The target is the putative replication factor C subunit 4 of Toxoplasma gondii.

Target sequence: MRIWISLSLQVCDNPPPEAVRSMLMECLAGKWREAHDIAAELLRRGYTPMDVVLTTRSVLSRFENECKEHILLEYLKYVGLAHMTMSAGLSTPLQLDKMLANLCRVSLVLPA

Starting nanobody, numbered sequentially along the chain: EVQLVESGGGLVQAGGSLRLSCVASGITVETAAIAWYRQPPGNERDWVATIYLDEIQYADSVKGRFTVSRDNAKNTLYLQMNSLEPEDTATYYCWDKQNKIWGQGTLVTVSS

Backbone model:
Amino acid sequence: MRIWISLSLQVCDNPPPEAVRSMLMECLAGKWREAHDIAAELLRRGYTPMDVVLTTRSVLSRFENECKEHILLEYLKYVGLAHMTMSAGLSTPLQLDKMLANLCRVSLVLPA
Amino acid sequence: EVQLVESGGGLVQAGGSLRLSCVASGITVETAAIAWYRQPPGNERDWVATIYLDEIQYADSVKGRFTVSRDNAKNTLYLQMNSLEPEDTATYYCWDKQNKIWGQGTLVTVSS
């Protein structure tokens, strides 16, 4: 029972929103390695890169008080691009790494 | 210990040019996220530009007139300011975004 349910739930379960929130807070601080480490741990737990991206979109919908609008809009753009690429069949850890690198870059080059 | 030291400020006529320098120690300008800010008299600091790796972003108010560059051998960041206007009068600062260190500032006065 539990093993069968675990296999089914791995396909359906979303990553913990608090872990994704922590990942995004590291991106806002420009700390790529720390954000990457959180994402890598989520992937080791069996979440897919698409699972992480979808939860990131959900967490960002509640992010208007965590950063200025111009940063949030850039974040939504890059998460949307990652979502689009993964929906086209390229759901790989590389695309997630690329998304995180762009989020960190946005936070480092644009004013807070 | 991270230190940023600005220089090159002075009095210049409207339409003139100045080049500011920001000499860094304790960090490497080639890989750091460093910004220029300016503080007009009696006002808050305004973002001017940021350089991180190969990306440079400018505030709309200075785009096309100001150029950021760096000399990695001298560990120095430059701000070339052309077509100066009286509204550009301010104390100009370097800001290391990752370590949150300000330089001491250099005063630029643009006379009409």
């Amino acid at each position: 029972m539990r093993i069968w349910i675990s296999l089914s739930l791995q396909v359906c379960d979303n990553p913990p929103p608090e872990a994704v929130r922590s990942m995004l807070m590291e991106c806002l601080a420009g700390k790529w390695r720390e954000a990457h480490d959180i994402a890598a741990e989520l992937l080791r737990r069996g979440y897919t890169p698409m699972d992480v991206v979808l939860t990131t979109r959900s967490v960002l919908s509640r992010f208007e008080n965590e950063c200025k609008e111009h940063i949030l809009l850039e974040y939504l753009k890059y998460v949307g691009l990652a979502h689009m690429t993964m929906s086209a069949g390229l759901s790989t850890p590389l695309q997630l790494d690329k998304m995180l690198a762009n989020l960190c870059r946005v936070s480092l080059v644009l004013p807070a | 210990e991270v230190q940023l030291v600005e220089s090159g400020g002075g009095l210049v006529q409207a339409g003139g040019s100045l080049r500011l320098s920001c000499v860094a120690s304790g960090i490497t300008v080639e890989t750091a996220a460093i910004a220029w800010y300016r503080q007009p008299p009696g006002n808050e600091r305004d973002w001017v530009a940021t350089i991180y790796l190969d990306e440079i972003q400018y505030a709309d108010s200075v785009k096309g007139r100001f150029t950021v560059s760096r000399d990695n051998a001298k560990n120095t960041l430059y701000l070339q300011m052309n077509s100066l206007e009286p509204e550009d009068t301010a104390t100009y600062y370097c800001w290391d975004k990752q370590n949150k260190i300000w330089g001491q500032g250099t005063l630029v006065t643009v006379s009409s």

Every structure and every effect on binding described here comes from computation, not experiment.

What does Q98W, in the nanobody's CDR3, do in the first trial? It is predicted to be strongly deleterious. Gln98 rests against the target's Leu108, but with tryptophan in its place the nanobody can no longer be positioned reliably. Although an aromatic ring is often a good partner for leucine, the rigid indole may be too large here. The starting sequence remains the working design, against which the next trial is judged.

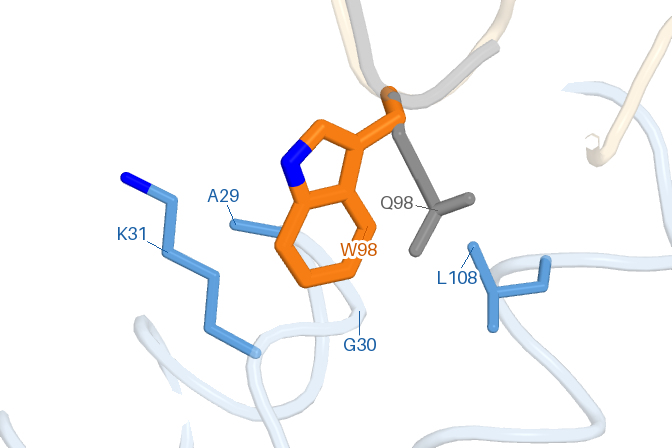
Q98W beside target Ala29, Gly30, Lys31 and Leu108, with the old side chain in gray, the new one in orange and target residues in blue. The close-ups each come from a single predicted structure, whose polar contacts are dashed; the text counts only contacts that most of the models share.

How does the design respond to T50Y in CDR2? The variant is a far poorer predicted binder and is set aside. Thr50 lies against the target's Val109 and hydrogen-bonds to its backbone, whereas the tyrosine variant yields no dependable complex. Both side chains carry a hydroxyl, but tyrosine holds it beyond a bulky ring, for which there is probably no room.

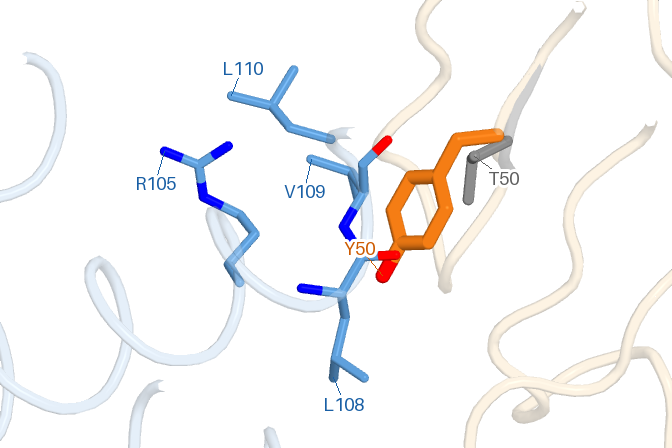
T50Y overlaid on the working design's pose, with target Arg105, Leu108, Val109 and Leu110.

What happens when E55D shortens an acidic side chain in CDR2? The predicted effect is positive, and Asp55 enters the working design. Glu55 forms a salt bridge with the target's Arg105 and touches its Val109. Aspartate keeps both interactions and also sits snugly against Arg105. With one methylene fewer, it may hold the same charge pair in a more compact, less flexible arrangement.

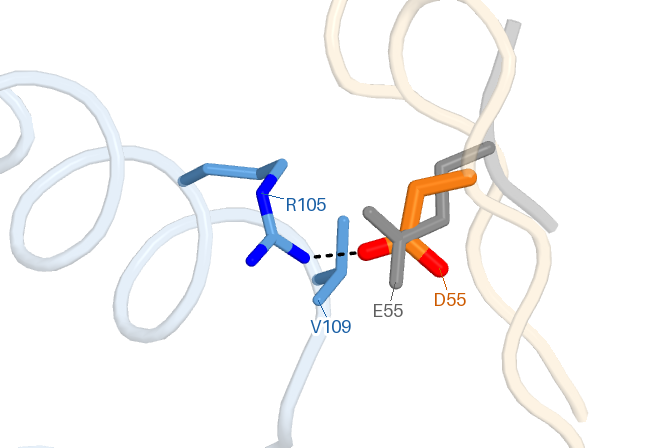
E55D with target Arg105 and Val109.

What comes of Y52F, which removes a hydroxyl from CDR2? It is predicted to be neutral, so the working design keeps Tyr52. Either ring lies against the target's Arg105, Leu108 and Val109. The unchanged contacts suggest that the ring does the work, covering two hydrophobic side chains and part of the arginine, while the hydroxyl adds little.

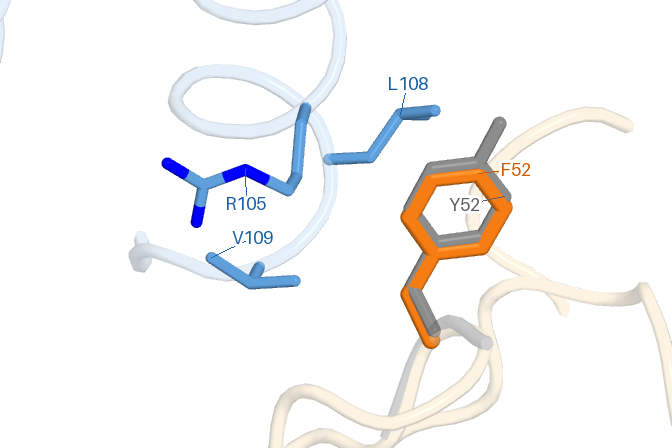
Y52F with target Arg105, Leu108 and Val109.

How does T50V+K97S, spanning CDR2 and CDR3, fare? The pair is predicted to be severely damaging and is dropped. In the working design, Lys97 leans on the target's Leu108 and hydrogen-bonds to the target backbone at Ser107, Leu108 and Leu110. A helix ends here, and lysine's ammonium group suits the carbonyls that a helix end exposes. Serine is probably too short to reach them, while valine cannot make Thr50's hydrogen bond. The variant has no trustworthy placement, and the two effects cannot be separated.

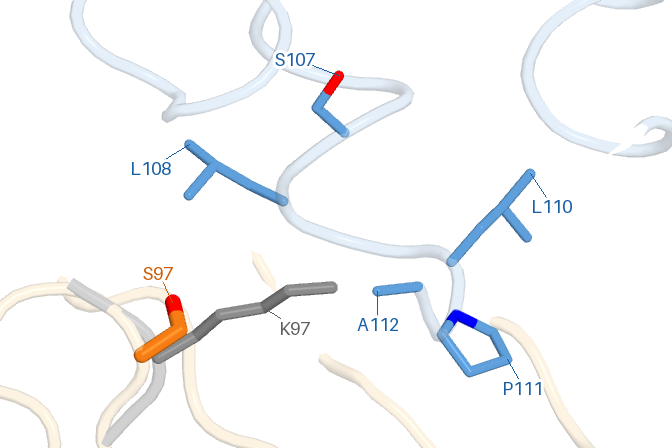
K97S overlaid on the working design's pose, with target Ser107, Leu108, Leu110, Pro111 and Ala112.

What about T50V+D55E, both in CDR2? This variant is expected to be a much weaker binder and is not kept. Its position on the target is uncertain, so no new contacts can be read. Glu55 simply restores the starting residue, which also pairs with the target's Arg105, so the size of the loss suggests that Val50 contributes. Valine replaces threonine's hydroxyl with a methyl group, which may sit badly against the polar backbone of target Val109.

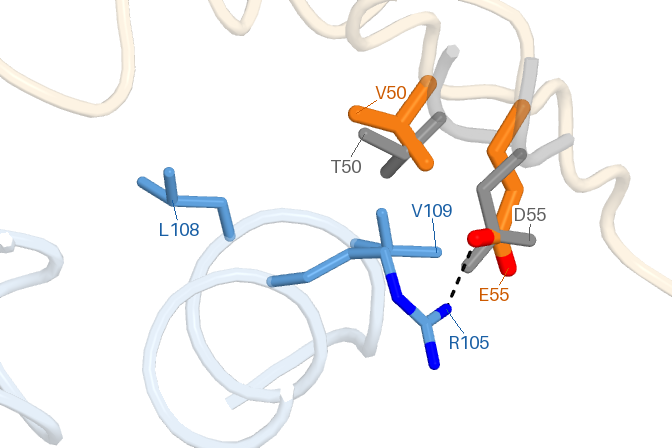
T50V+D55E with target Arg105, Leu108 and Val109.

What is the effect of D55M, which exchanges the CDR2 acid for a flexible, nonpolar side chain? It is predicted to be highly deleterious, and Asp55 stays. Aspartate touches the target's Arg105 and Val109, but no convincing bound arrangement emerges with methionine. Methionine could in principle suit the valine, yet it cannot form a salt bridge with the arginine, which plausibly accounts for part of the loss.

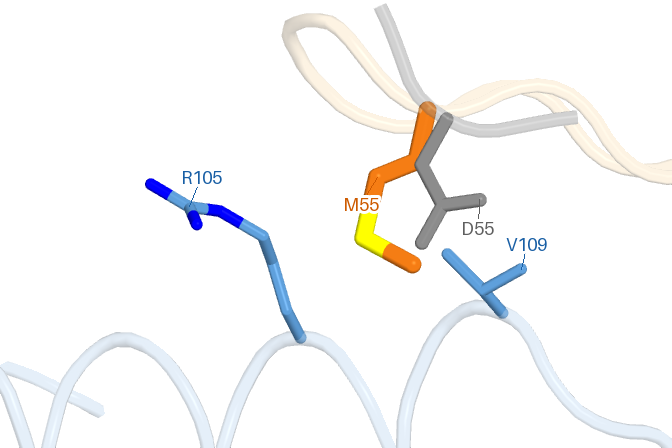
D55M with target Arg105 and Val109.

What does A33G do in CDR1? The predicted effect is strongly negative, so Ala33 is retained. Its methyl group meets the target's Leu108, and without it the nanobody has no well-defined binding position. Glycine both removes this small hydrophobic contact and makes the backbone more flexible, and either change could be responsible.

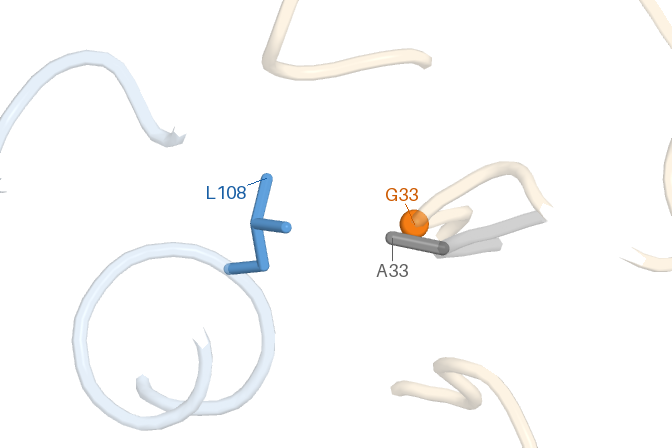
A33G with target Leu108.

How does D55Y, placing an aromatic ring in CDR2, compare with the working design? It gives a poorer predicted binder and is not adopted. Tyr55 still lies against the target's Arg105, but the salt bridge and the contact with target Val109 are gone. A ring alongside arginine may partly stand in for the charge pair, which could explain why tyrosine costs less than methionine.

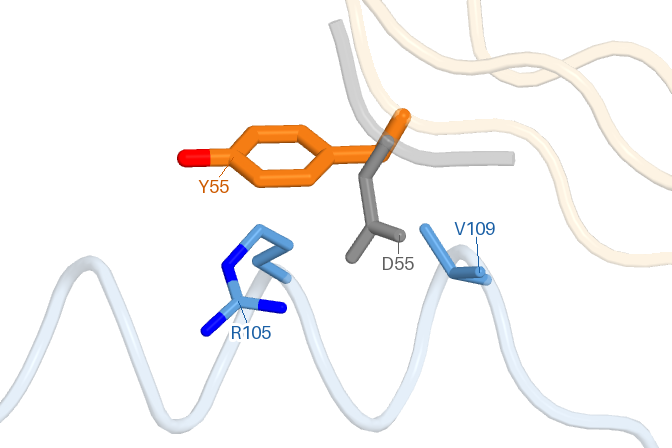
D55Y with target Arg105 and Val109.

What follows when T50G removes a CDR2 side chain altogether? The substitution is predicted to be beneficial, and Gly50 joins Asp55 in the working design. Glycine only grazes the target's Val109, and threonine's hydrogen bond to that backbone disappears. The nanobody's Lys97 also loses its hydrogen bond to the backbone of target Leu108. These lost contacts do not explain the gain. Perhaps glycine relieves crowding or lets CDR2 settle differently, but in any case the Thr50 hydrogen bond appears dispensable.

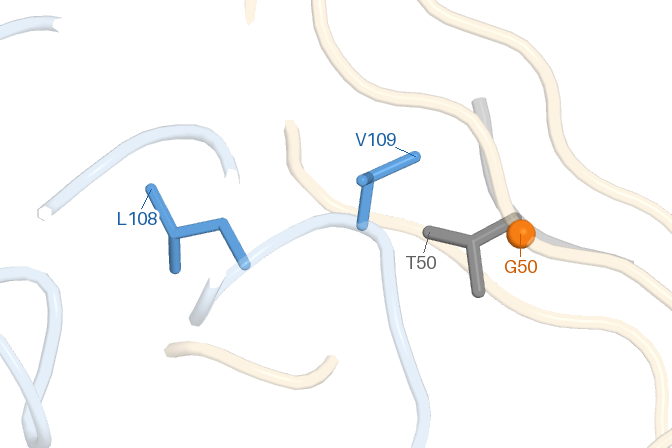
T50G with target Leu108 and Val109.

Where does the CDR2 pair Y52L+D55E lead? It produces a far poorer predicted binder, and the working design stands. Tyr52 covers the target's Arg105, Leu108 and Val109, with Asp55 pairing with the same arginine, while the variant cannot be placed with any certainty. Leucine lacks the ring's broad, flat face, and glutamate undoes an earlier gain, so both may contribute.

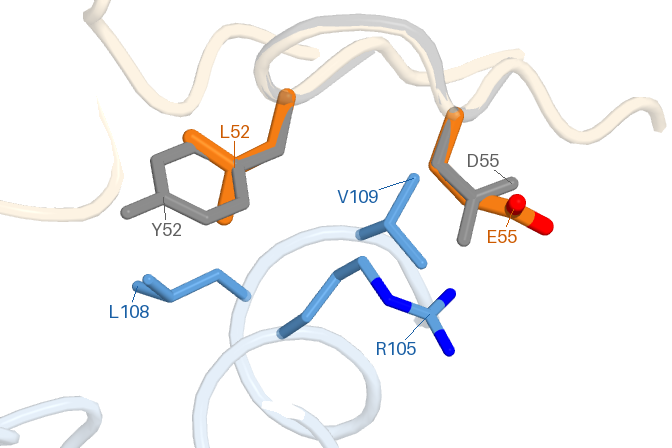
Y52L+D55E overlaid on the working design's pose, with target Arg105, Leu108 and Val109.

What does trimming a CDR2 side chain with I56V do? It is predicted to be tolerated, with no real change, and Ile56 stays. Isoleucine has no consistent contact with the target, and valine only brushes the target's Val109. Position 56 seems to lie at the margin of the interface, where exchanging similar branched side chains matters little.

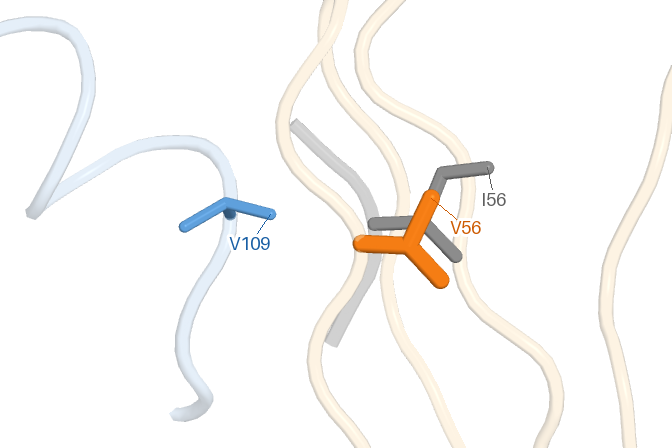
I56V with target Val109.

How does the nanobody take G50R+Y52I in CDR2? The predicted effect is sharply negative, and neither substitution is kept. No reliable complex is found for the variant. Arginine puts a long, charged side chain where Gly50 scarcely reaches the target's Val109, and isoleucine replaces the ring that spans target Arg105, Leu108 and Val109. Crowding and lost aromatic contact are both plausible causes, and this trial cannot distinguish them.

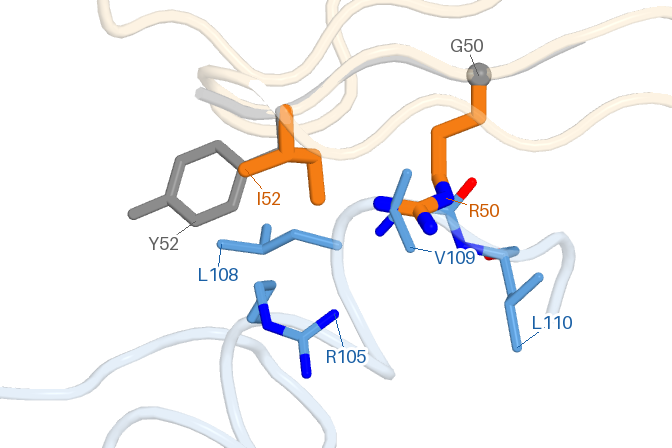
G50R+Y52I overlaid on the working design's pose, with target Arg105, Leu108, Val109 and Leu110.

And what of G50K on its own? This variant is expected to be a much weaker binder, so Gly50 remains. Glycine's faint contact with the target's Val109 gives way to an unresolved binding position. As with tyrosine at this CDR2 site, size is a likely problem, and lysine would also bring a charge up against a hydrophobic stretch of the target.

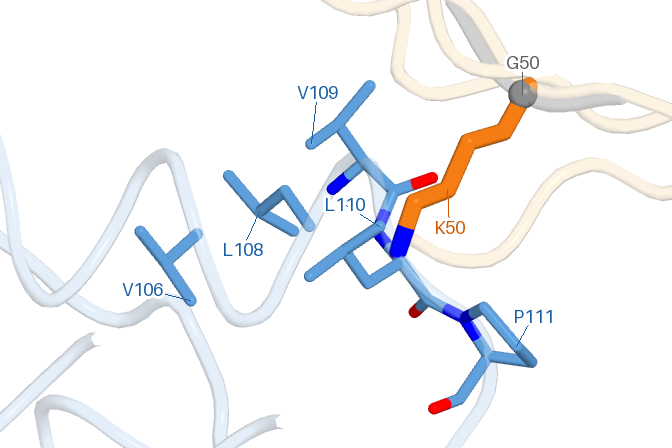
G50K overlaid on the working design's pose, with target Val106, Leu108, Val109, Leu110 and Pro111.

What results from Y52F+Q57R in CDR2? The pair is predicted to be advantageous, and both substitutions pass into the working design. Phe52 keeps the ring's contacts with the target's Arg105, Leu108 and Val109. Arg57, like glutamine, lies along target Val109 and Leu110, but it adds a salt bridge to target Glu74, despite also approaching the positively charged Arg105. Since Y52F alone is neutral in an earlier background, the new salt bridge is the likelier source of the gain, though Q57R is not tested alone.

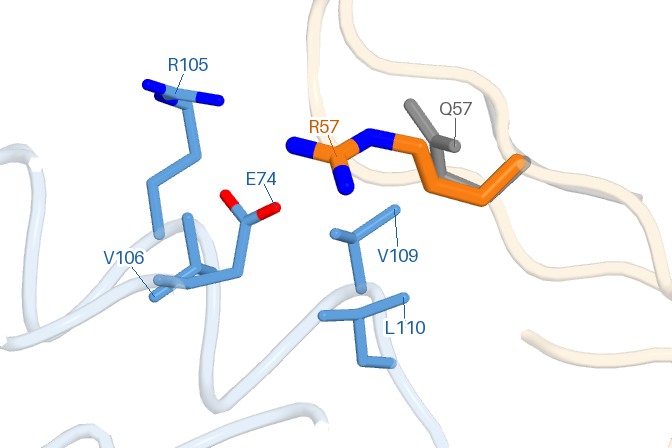
Q57R with target Glu74, Arg105, Val106, Val109 and Leu110.

How does F52Y+K97G, in CDR2 and CDR3, turn out? It is predicted to be severely deleterious and is discarded. Lys97 hydrogen-bonds to the target backbone at Ser107 and Leu110 and rests on target Leu108. Glycine has no side chain to do any of this, and the variant finds no dependable position. Because tyrosine and phenylalanine behave alike at position 52 when compared directly, suspicion falls mainly on the loss of lysine.

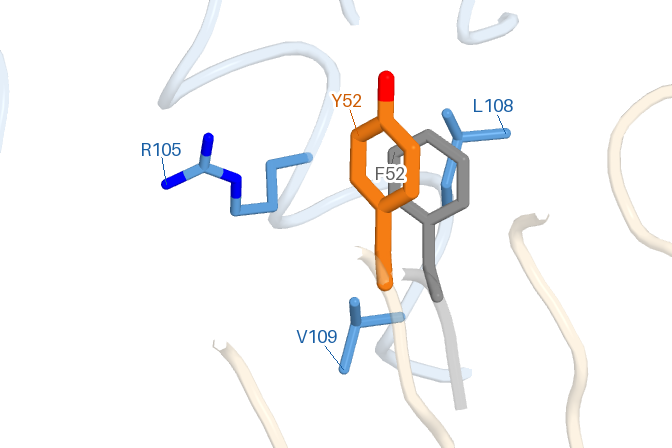
F52Y with target Arg105, Leu108 and Val109.

What happens with F52V+D55N in CDR2? The variant is a much poorer predicted binder and is not carried forward. Val52 still touches the target's Arg105, Leu108 and Val109, though it offers less surface than a ring. Asn55 keeps the Val109 contact but loses both the salt bridge and the close fit with Arg105. Meanwhile the nanobody's Arg57 is now near target Lys77 instead of Arg105, trading one positive neighbour for another. The lost charge pair and the smaller side chain may both count.

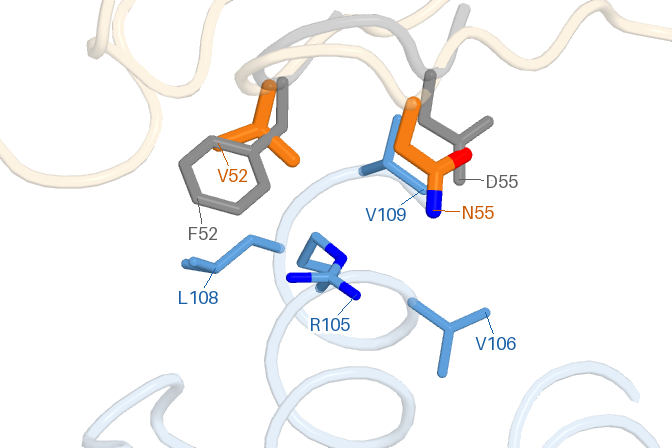
F52V+D55N with target Arg105, Val106, Leu108 and Val109.

What does R57G do in CDR2? It is predicted to be very damaging, and Arg57 stays. Glycine gives up the salt bridge to the target's Glu74 and the contact with its Leu110, and only skims Val109. The effect spreads through the loop, as the nanobody's Phe52 loses touch with target Val109 and Asp55 no longer fits closely against target Arg105 or Val109. Arginine therefore seems to help seat its neighbours as well as making its own contacts.

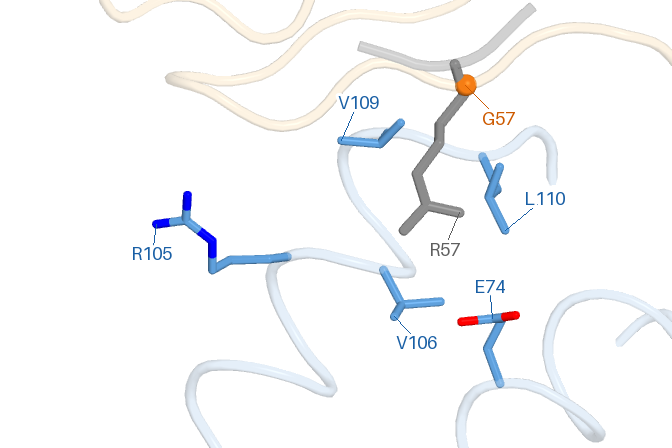
R57G with target Glu74, Arg105, Val106, Val109 and Leu110.

How does A33P+G50L, in CDR1 and CDR2, fare? The variant is expected to be a far weaker binder, and the working design is unchanged. Ala33 meets the target's Leu108 and Gly50 lightly touches its Val109, but the variant gives no credible complex. Proline may distort the backbone and leucine may overfill the space at position 50, so neither can be singled out.

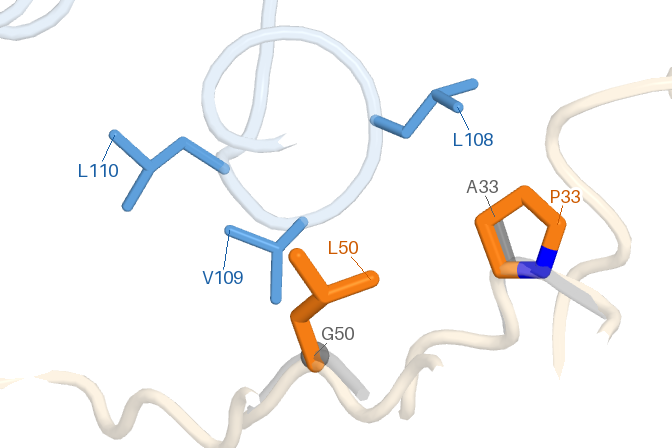
A33P+G50L overlaid on the working design's pose, with target Leu108, Val109 and Leu110.

The best design overall carries T50G+Y52F+E55D+Q57R. It is a far better predicted binder than the starting nanobody, and its interface is modelled with confidence.

Final sequence: EVQLVESGGGLVQAGGSLRLSCVASGITVETAAIAWYRQPPGNERDWVAGIFLDDIRYADSVKGRFTVSRDNAKNTLYLQMNSLEPEDTATYYCWDKQNKIWGQGTLVTVSS

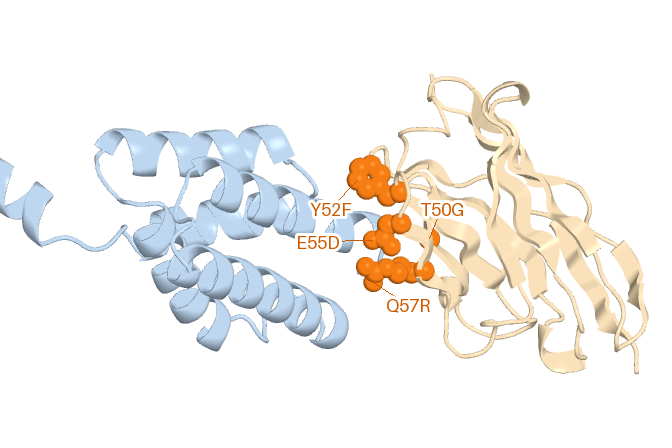
The whole final complex, with the target in pale blue, the nanobody in pale orange and the side chains that differ from the start as orange spheres.

The predictions favor a binder that covers the target's hydrophobic stretch from Leu108 to Pro111 and pairs with the charges beside it. CDR2 carries much of this interface. Position 52 prefers an aromatic ring across target Arg105, Leu108 and Val109, with the hydroxyl optional. Position 55 prefers an acid to pair with Arg105, and aspartate does better than glutamate. At position 57, arginine is long enough to lie along target Val109 and Leu110 while reaching Glu74. Position 50 does best with glycine, even at the price of a hydrogen bond.

Outside CDR2, the predictions favor keeping Ala33 and Gln98 against target Leu108, and Lys97 bonded to the backbone where the target's helix ends, although the evidence for lysine comes only from paired substitutions. Framework Trp47 lies against target Leu110 and Pro111, but its importance is untested. The changes to avoid, on these predictions, are bulky side chains at position 50, tryptophan at 98, uncharged residues at 55 and glycine at 33 or 57, and probably also aliphatic replacements for the ring at 52 and short side chains at 97.